# Recognizing a Charged Surface on a Vibrio NUDIX Protein

A surface that mixes charged side chains with exposed aromatic rings poses a double problem. A binder must cover the rings while compensating each charge that it removes from water. The site studied here, on a NUDIX domain-containing protein from Vibrio, was of this kind, with tyrosines, a cluster of glutamates and loops carrying lysine and arginine.

Target sequence: MKEKFCKDCGHLLTERDCTNEGIVPFCNHCNQYRFPAFSIAISSIILNPEQTKIVLIQQYGRKDNILVAGYVAQGDNLESTLIREIQEELGLSVQSYRFMSSEYHKGSNTLMCNYLCTVNSENLSGTNHEIDHAAWFTFAEAVRDVKRDSLAQTFLHRAIDSLK

Starting minibinder, 68 residues: GRTIYVEVRIRYENDDGKTKFLFLNIAADDDDEVTLPSLEEEAEHEARKMLRGRARFEEIELEIHLEN

Every structure described here was computed, and every gain, loss or lack of effect was an estimate rather than a measurement.

In the starting model, the binder's first helix lay across target Tyr60 and Tyr71 and reached the glutamates, while its second strand ran beside the target's N-terminal loop. Each trial introduced substitutions into the best design so far, called the parent, and was judged against it.

## Trial 1

Glu7Asn with Arg9Thr ranked about level with the parent. On the binder's first strand, Glu7 had formed a salt bridge with target Lys4, whereas Asn7 only grazed target Met1. Thr9 gave up the arginine's marginal contact with target Gly10. The salt bridge thus appeared to be worth little, and the parent was retained.

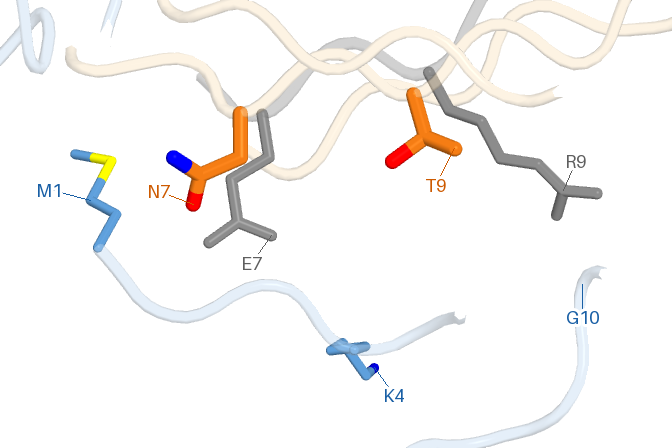
Glu7Asn and Arg9Thr, with old side chains in gray, new ones in orange and target Met1, Lys4 and Gly10 in blue. Each close-up shows one of several predicted models, with close polar atoms joined by dashes; the text goes by what most predictions agree on, which may be fewer bonds.

## Trial 2

Leu24Asn, Glu33Pro, Glu42Ser and Arg54Tyr were together computed to be unfavorable. No reliable complex emerged, so the new contacts were unknown. In the parent, Glu33 had hydrogen-bonded to the backbone of target Lys63, and Glu42 had paired with target Arg62. Removing both carboxylates may have loosened the hold on that loop, although the other substitutions could also have contributed.

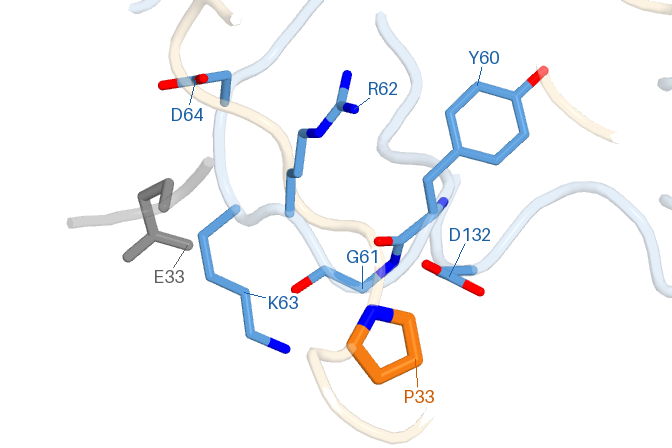
Glu33Pro, overlaid on the parent's pose, beside target Arg62, Lys63 and Asp64.

## Trial 3

The combination of Glu7Asp, Ser38Asn, Arg52Tyr and Arg54Tyr ranked worse, and its placement on the target was uncertain. The binder's helical Ser38 had hydrogen-bonded to target Arg62, while its loop residues Arg52 and Arg54 had met target Glu88 and Gln74. Tyrosine could not reproduce the salt bridge to Glu88, one of several possible causes.

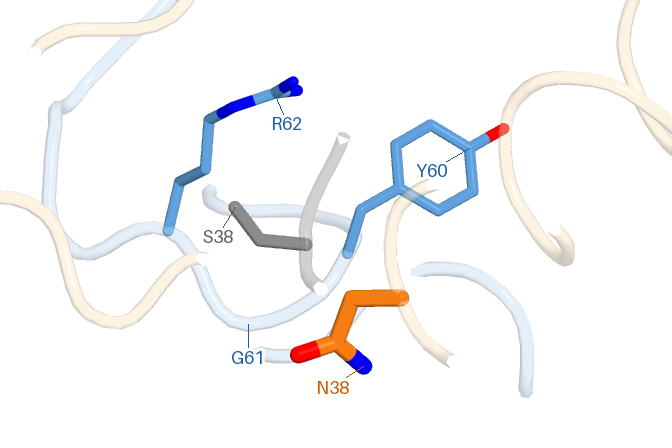
Ser38Asn beside target Tyr60, Gly61 and Arg62.

## Trial 4

Leu24Gly and His45Asn were predicted to diminish binding. The binder's His45 had rested against target Tyr60 and Glu130 and hydrogen-bonded to both, whereas Leu24 had only brushed the target. The shorter asparagine may have fallen short of those partners, and glycine may have destabilized the second strand, but there was no dependable pose to check either idea.

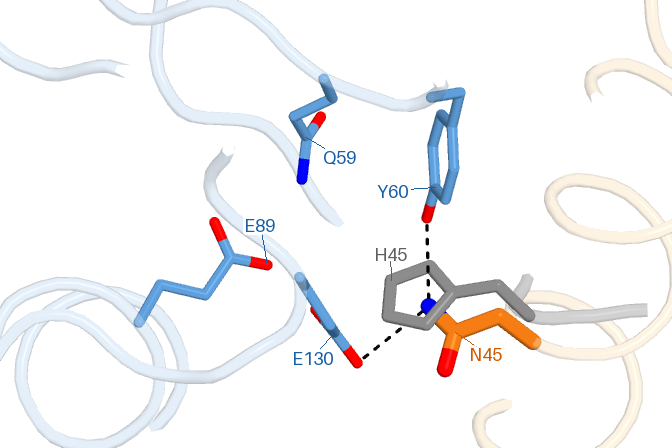
His45Asn among target Gln59, Tyr60, Glu89 and Glu130.

## Trial 5

With Phe23Tyr and Arg54Phe, the design ranked worse and could not be positioned reliably. Phe23, on the binder's second strand, had lain against target Phe5 and Lys7, and Arg54 against target Gln74. An added hydroxyl may have fitted the first site poorly, or a nonpolar ring may have been a poor partner for the glutamine.

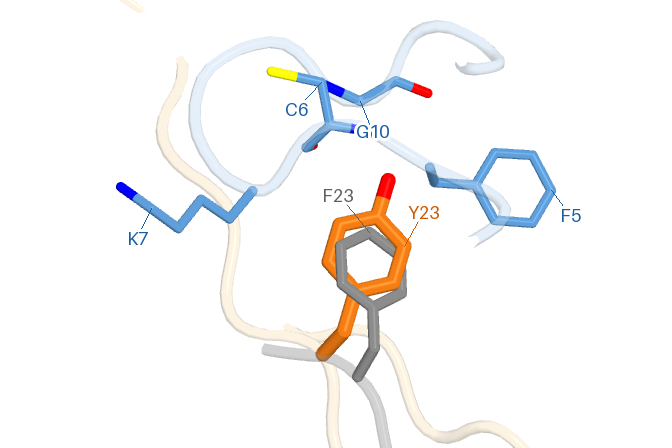
Phe23Tyr, superimposed on the parent's pose, with target Phe5, Cys6 and Lys7.

## Trial 6

Glu7Leu, Lys20Leu, Glu33Asn and Ser38Asn were computed to be unfavorable as a set. The leucines removed the charges that had paired with target Lys4 and Asp8, and the asparagines replaced hydrogen-bonding partners of target Lys63 and Arg62. These polar losses may have added up, though the variant's binding geometry remained unresolved.

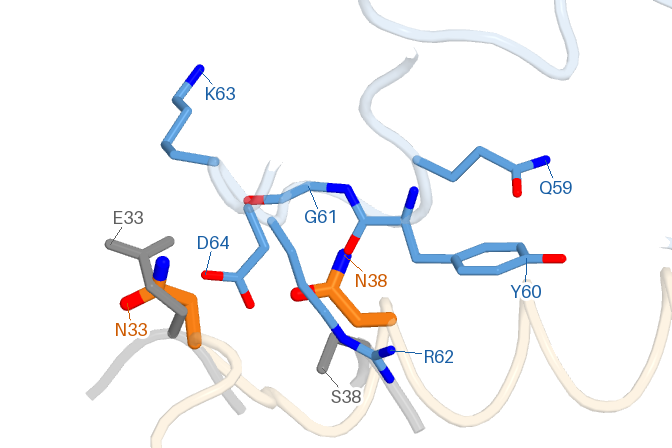
Glu33Asn and Ser38Asn, laid onto the parent's pose, along target residues Gln59 to Asp64.

## Trial 7

Phe21Tyr and Glu41Arg left predicted binding essentially unchanged and were not carried forward. Like the phenylalanine, binder Tyr21 covered target residues Lys7 to Gly10 and shared a backbone hydrogen bond with Lys7. Binder Arg41 stayed against target Tyr60 and added a hydrogen bond to its backbone. Elsewhere, binder Lys49 gained a bond to the backbone of target Ala69, but bonds from binder Ser38 and His45 were lost, so the changes may have cancelled.

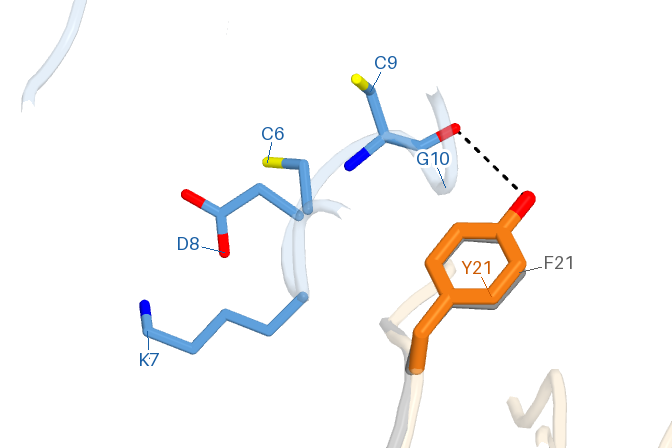
Phe21Tyr against target residues Cys6 to Gly10.

## Trial 8

Glu41Arg with Glu46Asn ranked far better, and this design became the parent. On the binder's helix, Arg41 kept the contact with target Tyr60 and formed a salt bridge with target Asp132. Asn46 still touched target Tyr71 but lacked the glutamate's hydrogen bond to Tyr60. Between them, binder His45 switched a hydrogen bond from target Glu130 to Glu89.

Both substitutions removed negative charge from a helix facing an acidic patch, which plausibly relieved repulsion. Arg41 had brought no net gain in trial 7, which suggested a role for Asn46 or for the pairing, but neither substitution was tested alone.

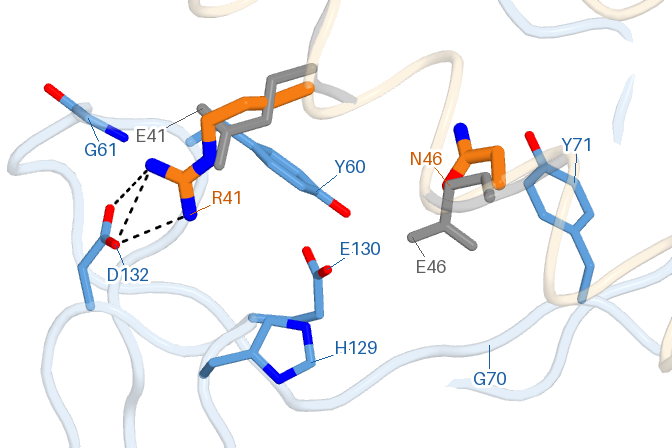
Glu41Arg and Glu46Asn with target Tyr60, Tyr71, Glu130 and Asp132.

## Trial 9

Lys20Arg and the reversion Asn46Glu were predicted to diminish binding greatly. Binder Glu46 recovered its hydrogen bond to target Tyr60, but His45 lost its own, and binder Lys49 lost a salt bridge to target Glu88. On the strand, Arg20 failed to keep the lysine's bridge to target Asp8. The result was consistent with a penalty for negative charge at position 46, though Arg20 may have shared the blame.

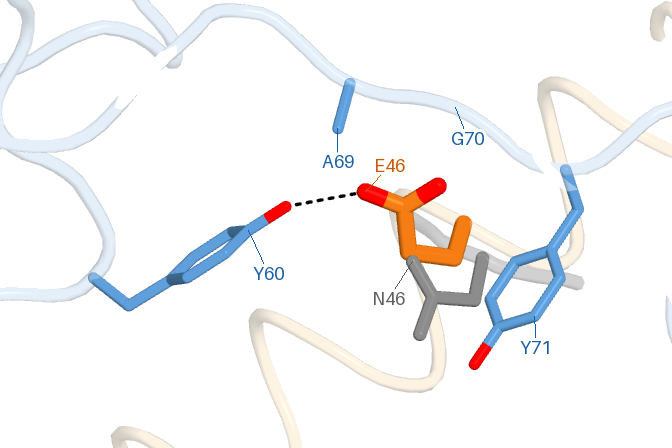
Asn46Glu near target Tyr60, Ala69, Gly70 and Tyr71.

## Trial 10

The conservative pair Leu39Val and Arg54Lys ranked worse. Binder position 39 only skimmed target Arg62 with either side chain. Arg54, however, had hydrogen-bonded to target Gln74, and Lys54 found no lasting partner. The reach of the guanidinium group therefore seemed to matter there, beyond its charge.

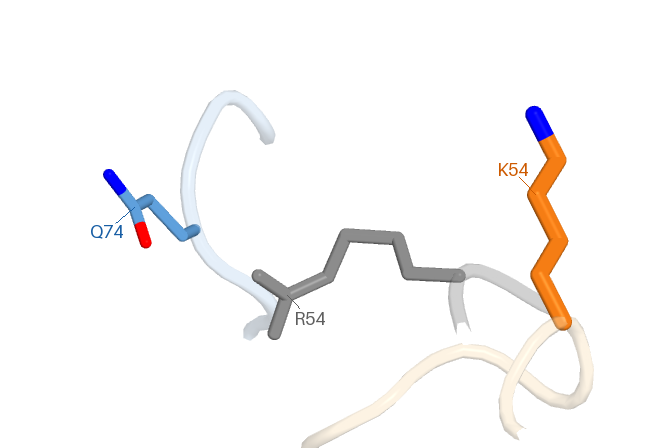
Arg54Lys beside target Gln74.

## Trial 11

Val34Trp and Arg52Trp were computed to be strongly unfavorable. Binder Trp34 made fuller contact with target Arg62 than valine had. Trp52 lay against target Ala73, Asp76 and Arg84 and bonded to the backbone of Gln74, but forfeited the arginine's salt bridges to target Asp76 and Glu88. Added bulk apparently could not replace charge pairing, although contacts also shifted at binder residues 29 to 33.

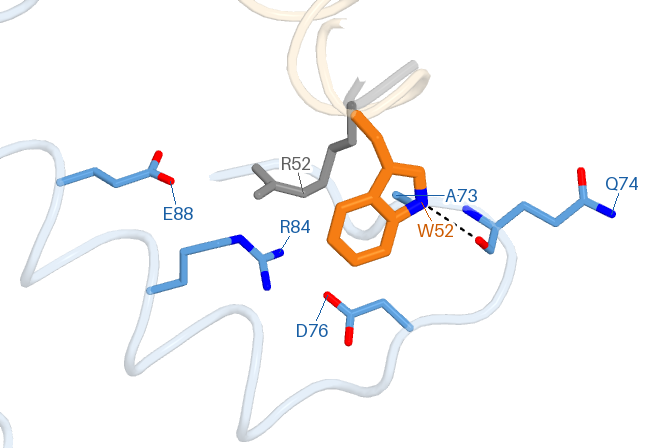
Arg52Trp among target Ala73, Gln74, Asp76, Arg84 and Glu88.

## Trial 12

His45Val with Asn46Tyr ranked worse than the parent. Binder Val45 still touched target Tyr60 and Glu130 but could not make the histidine's hydrogen bonds to Tyr60 and Glu89. Tyr46 spanned target Tyr60 and Tyr71, where asparagine had met only Tyr71. The extra aromatic contact probably did not repay the lost polar bonds.

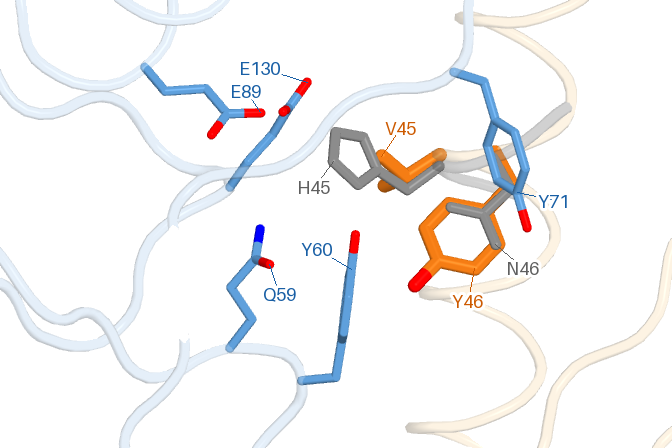
His45Val and Asn46Tyr with target Tyr60, Tyr71, Glu89 and Glu130.

## Trial 13

Together, Asn25Tyr, Ile26His, Met50Phe and Glu63Asp were predicted to diminish binding. The first three kept their target neighbors: Ser108 and Asn109 for Tyr25, a faint touch of Gly107 for His26, and Tyr71 for Phe50. Binder Asp63 gained a salt bridge to target Lys4, while binder Asp29 lost one to target Lys147. These contacts offered no clear explanation.

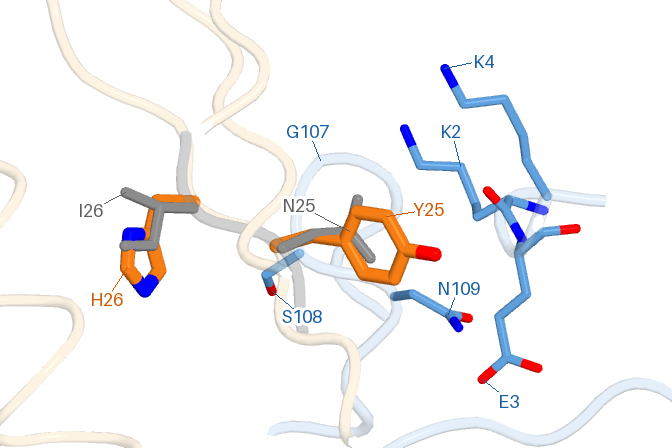
Asn25Tyr and Ile26His near target Gly107, Ser108 and Asn109.

## Trial 14

A variant carrying Glu33Asp, Leu39Thr, His45Thr and Lys49Arg ranked far worse. Binder Asp33 let go of target Arg62 and Lys63, and Thr39 remained peripheral. Thr45 lacked the histidine's hydrogen bonds to target Tyr60 and Glu89. Arg49 preserved the lysine's bridges to target Glu85, Glu88 and Glu89 and added Glu130. As in trial 12, losing His45 was a plausible cause, but it was not isolated.

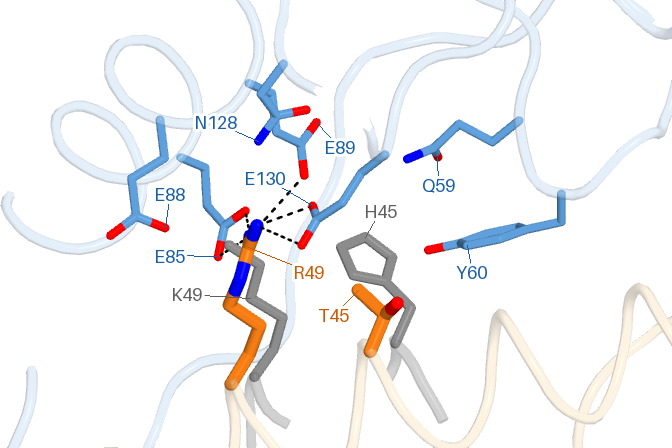
Lys49Arg and His45Thr with target Tyr60, Glu85, Glu88, Glu89 and Glu130.

## Trial 15

Lys20Trp, Phe23Ala, Glu42Val and Lys49Glu were computed to be highly unfavorable, and no trustworthy pose was found. In the parent's geometry, binder Glu49 would have faced target Glu85, Glu88 and Glu89, presumably turning attraction into repulsion. The other substitutions removed the salt-bridge partners of target Asp8 and Arg62 and the ring beside target Phe5.

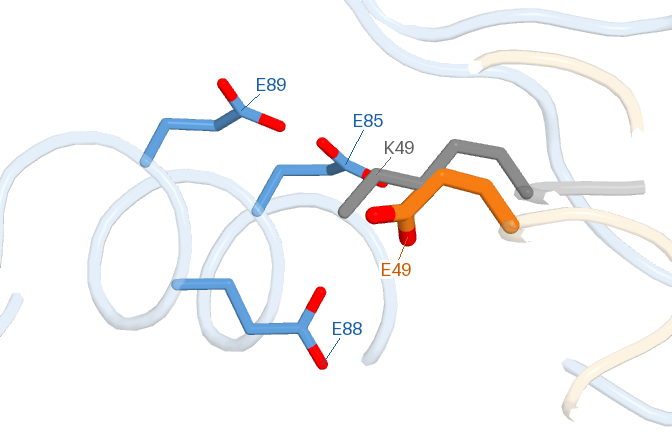
Lys49Glu, placed on the parent's pose, facing target Glu85, Glu88 and Glu89.

## Trial 16

Phe21Glu, Val34Lys, Glu42Lys and His65Phe were predicted to diminish binding sharply. With the new pose uncertain, only the parent's contacts offered clues. Binder Glu21 replaced a ring that had covered target Lys7, Cys9 and Gly10, and both new lysines risked repelling target Arg62, formerly paired with Glu42. Binder His65 had made no persistent contact.

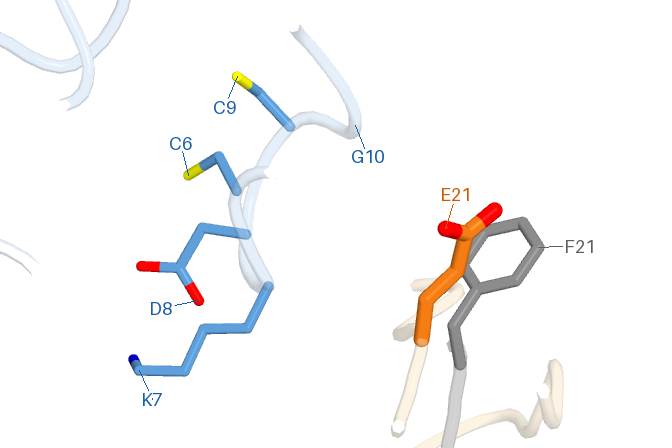
Phe21Glu beside target residues Cys6 to Gly10.

## Trial 17

Phe23Pro, Ala27Val, Glu33Asp and Glu40Arg were predicted to boost binding, and all were kept. On the binder's second strand, Pro23 retained only target Phe5 among the phenylalanine's partners, while Val27 reached target His105 as well as Gly107. Asp33 held the backbone of target Lys63, unlike in trial 14, and Arg40 stayed clear of the target.

Elsewhere, binder Phe21 and Leu24 settled against target Phe5 and Tyr71, respectively, and binder Arg9 bonded to the backbone of target Gly10, though some contacts were lost, including the bridge from Lys49 to target Glu88. A better-seated strand or a less negative binder might have explained the gain, but no single substitution could be credited.

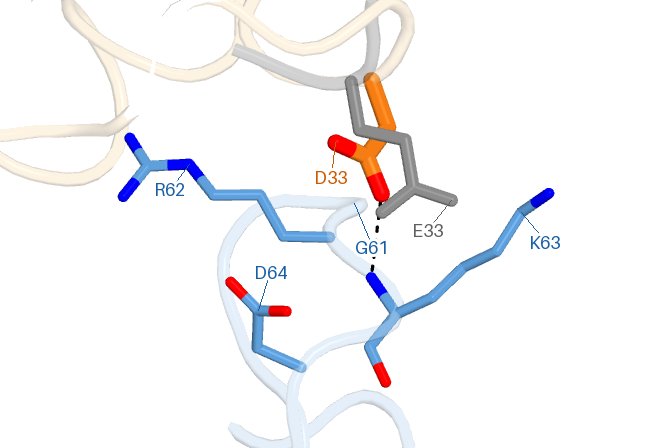
Glu33Asp beside target Gly61, Arg62, Lys63 and Asp64.

## The final design

The design from trial 17 was the best overall and ranked far better than the start, with a confidently predicted interface. It carried Glu41Arg and Glu46Asn from trial 8, together with Phe23Pro, Ala27Val, Glu33Asp and Glu40Arg.

Final sequence: GRTIYVEVRIRYENDDGKTKFLPLNIVADDDDDVTLPSLRREAEHNARKMLRGRARFEEIELEIHLEN

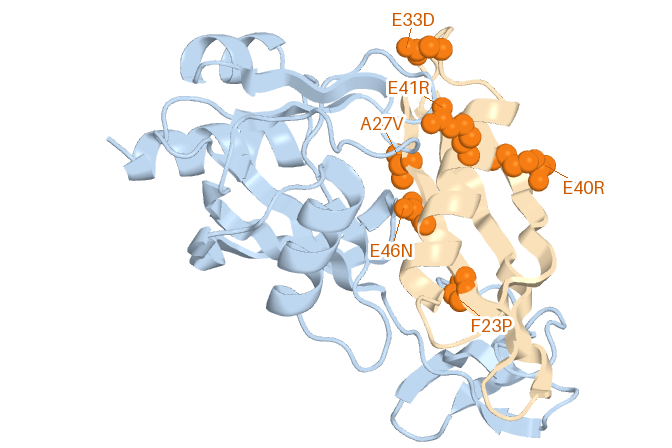
The final complex, with the target in pale blue, the binder in pale orange and side chains that differ from the start as orange spheres.

## What this target wants from a binder

Because substitutions always came in groups, preferences at single positions were inferred. The predictions favored a helix that covered target Tyr60 and Tyr71 while offering positive or neutral polar groups to the nearby carboxylates. Binder Arg41 paired with target Asp132, Arg48 with Glu130, and Lys49 with Glu85 and Glu89. Binder His45 supplied a hydrogen-bonding ring, and the uncharged Asn46 and Met50 met target Tyr71. Beyond the helix, arginines were favored at binder positions 52 and 54, facing target Glu88 and Gln74.

The target's Arg62 and Lys63 suited the opposite chemistry: carboxylates at binder positions 33 and 42 and a small hydroxyl at 38. Along the binder's second strand, the predictions favored Lys20 for target Asp8, an aromatic ring at 21 for the N-terminal loop and, in the final combination, compact nonpolar residues at 23 and 27.

The changes to avoid, as computed, were negative charge at binder positions 21, 46 or 49, removal of the carboxylate at 42, smaller replacements for His45, and aromatic rings in place of Arg52 or Arg54.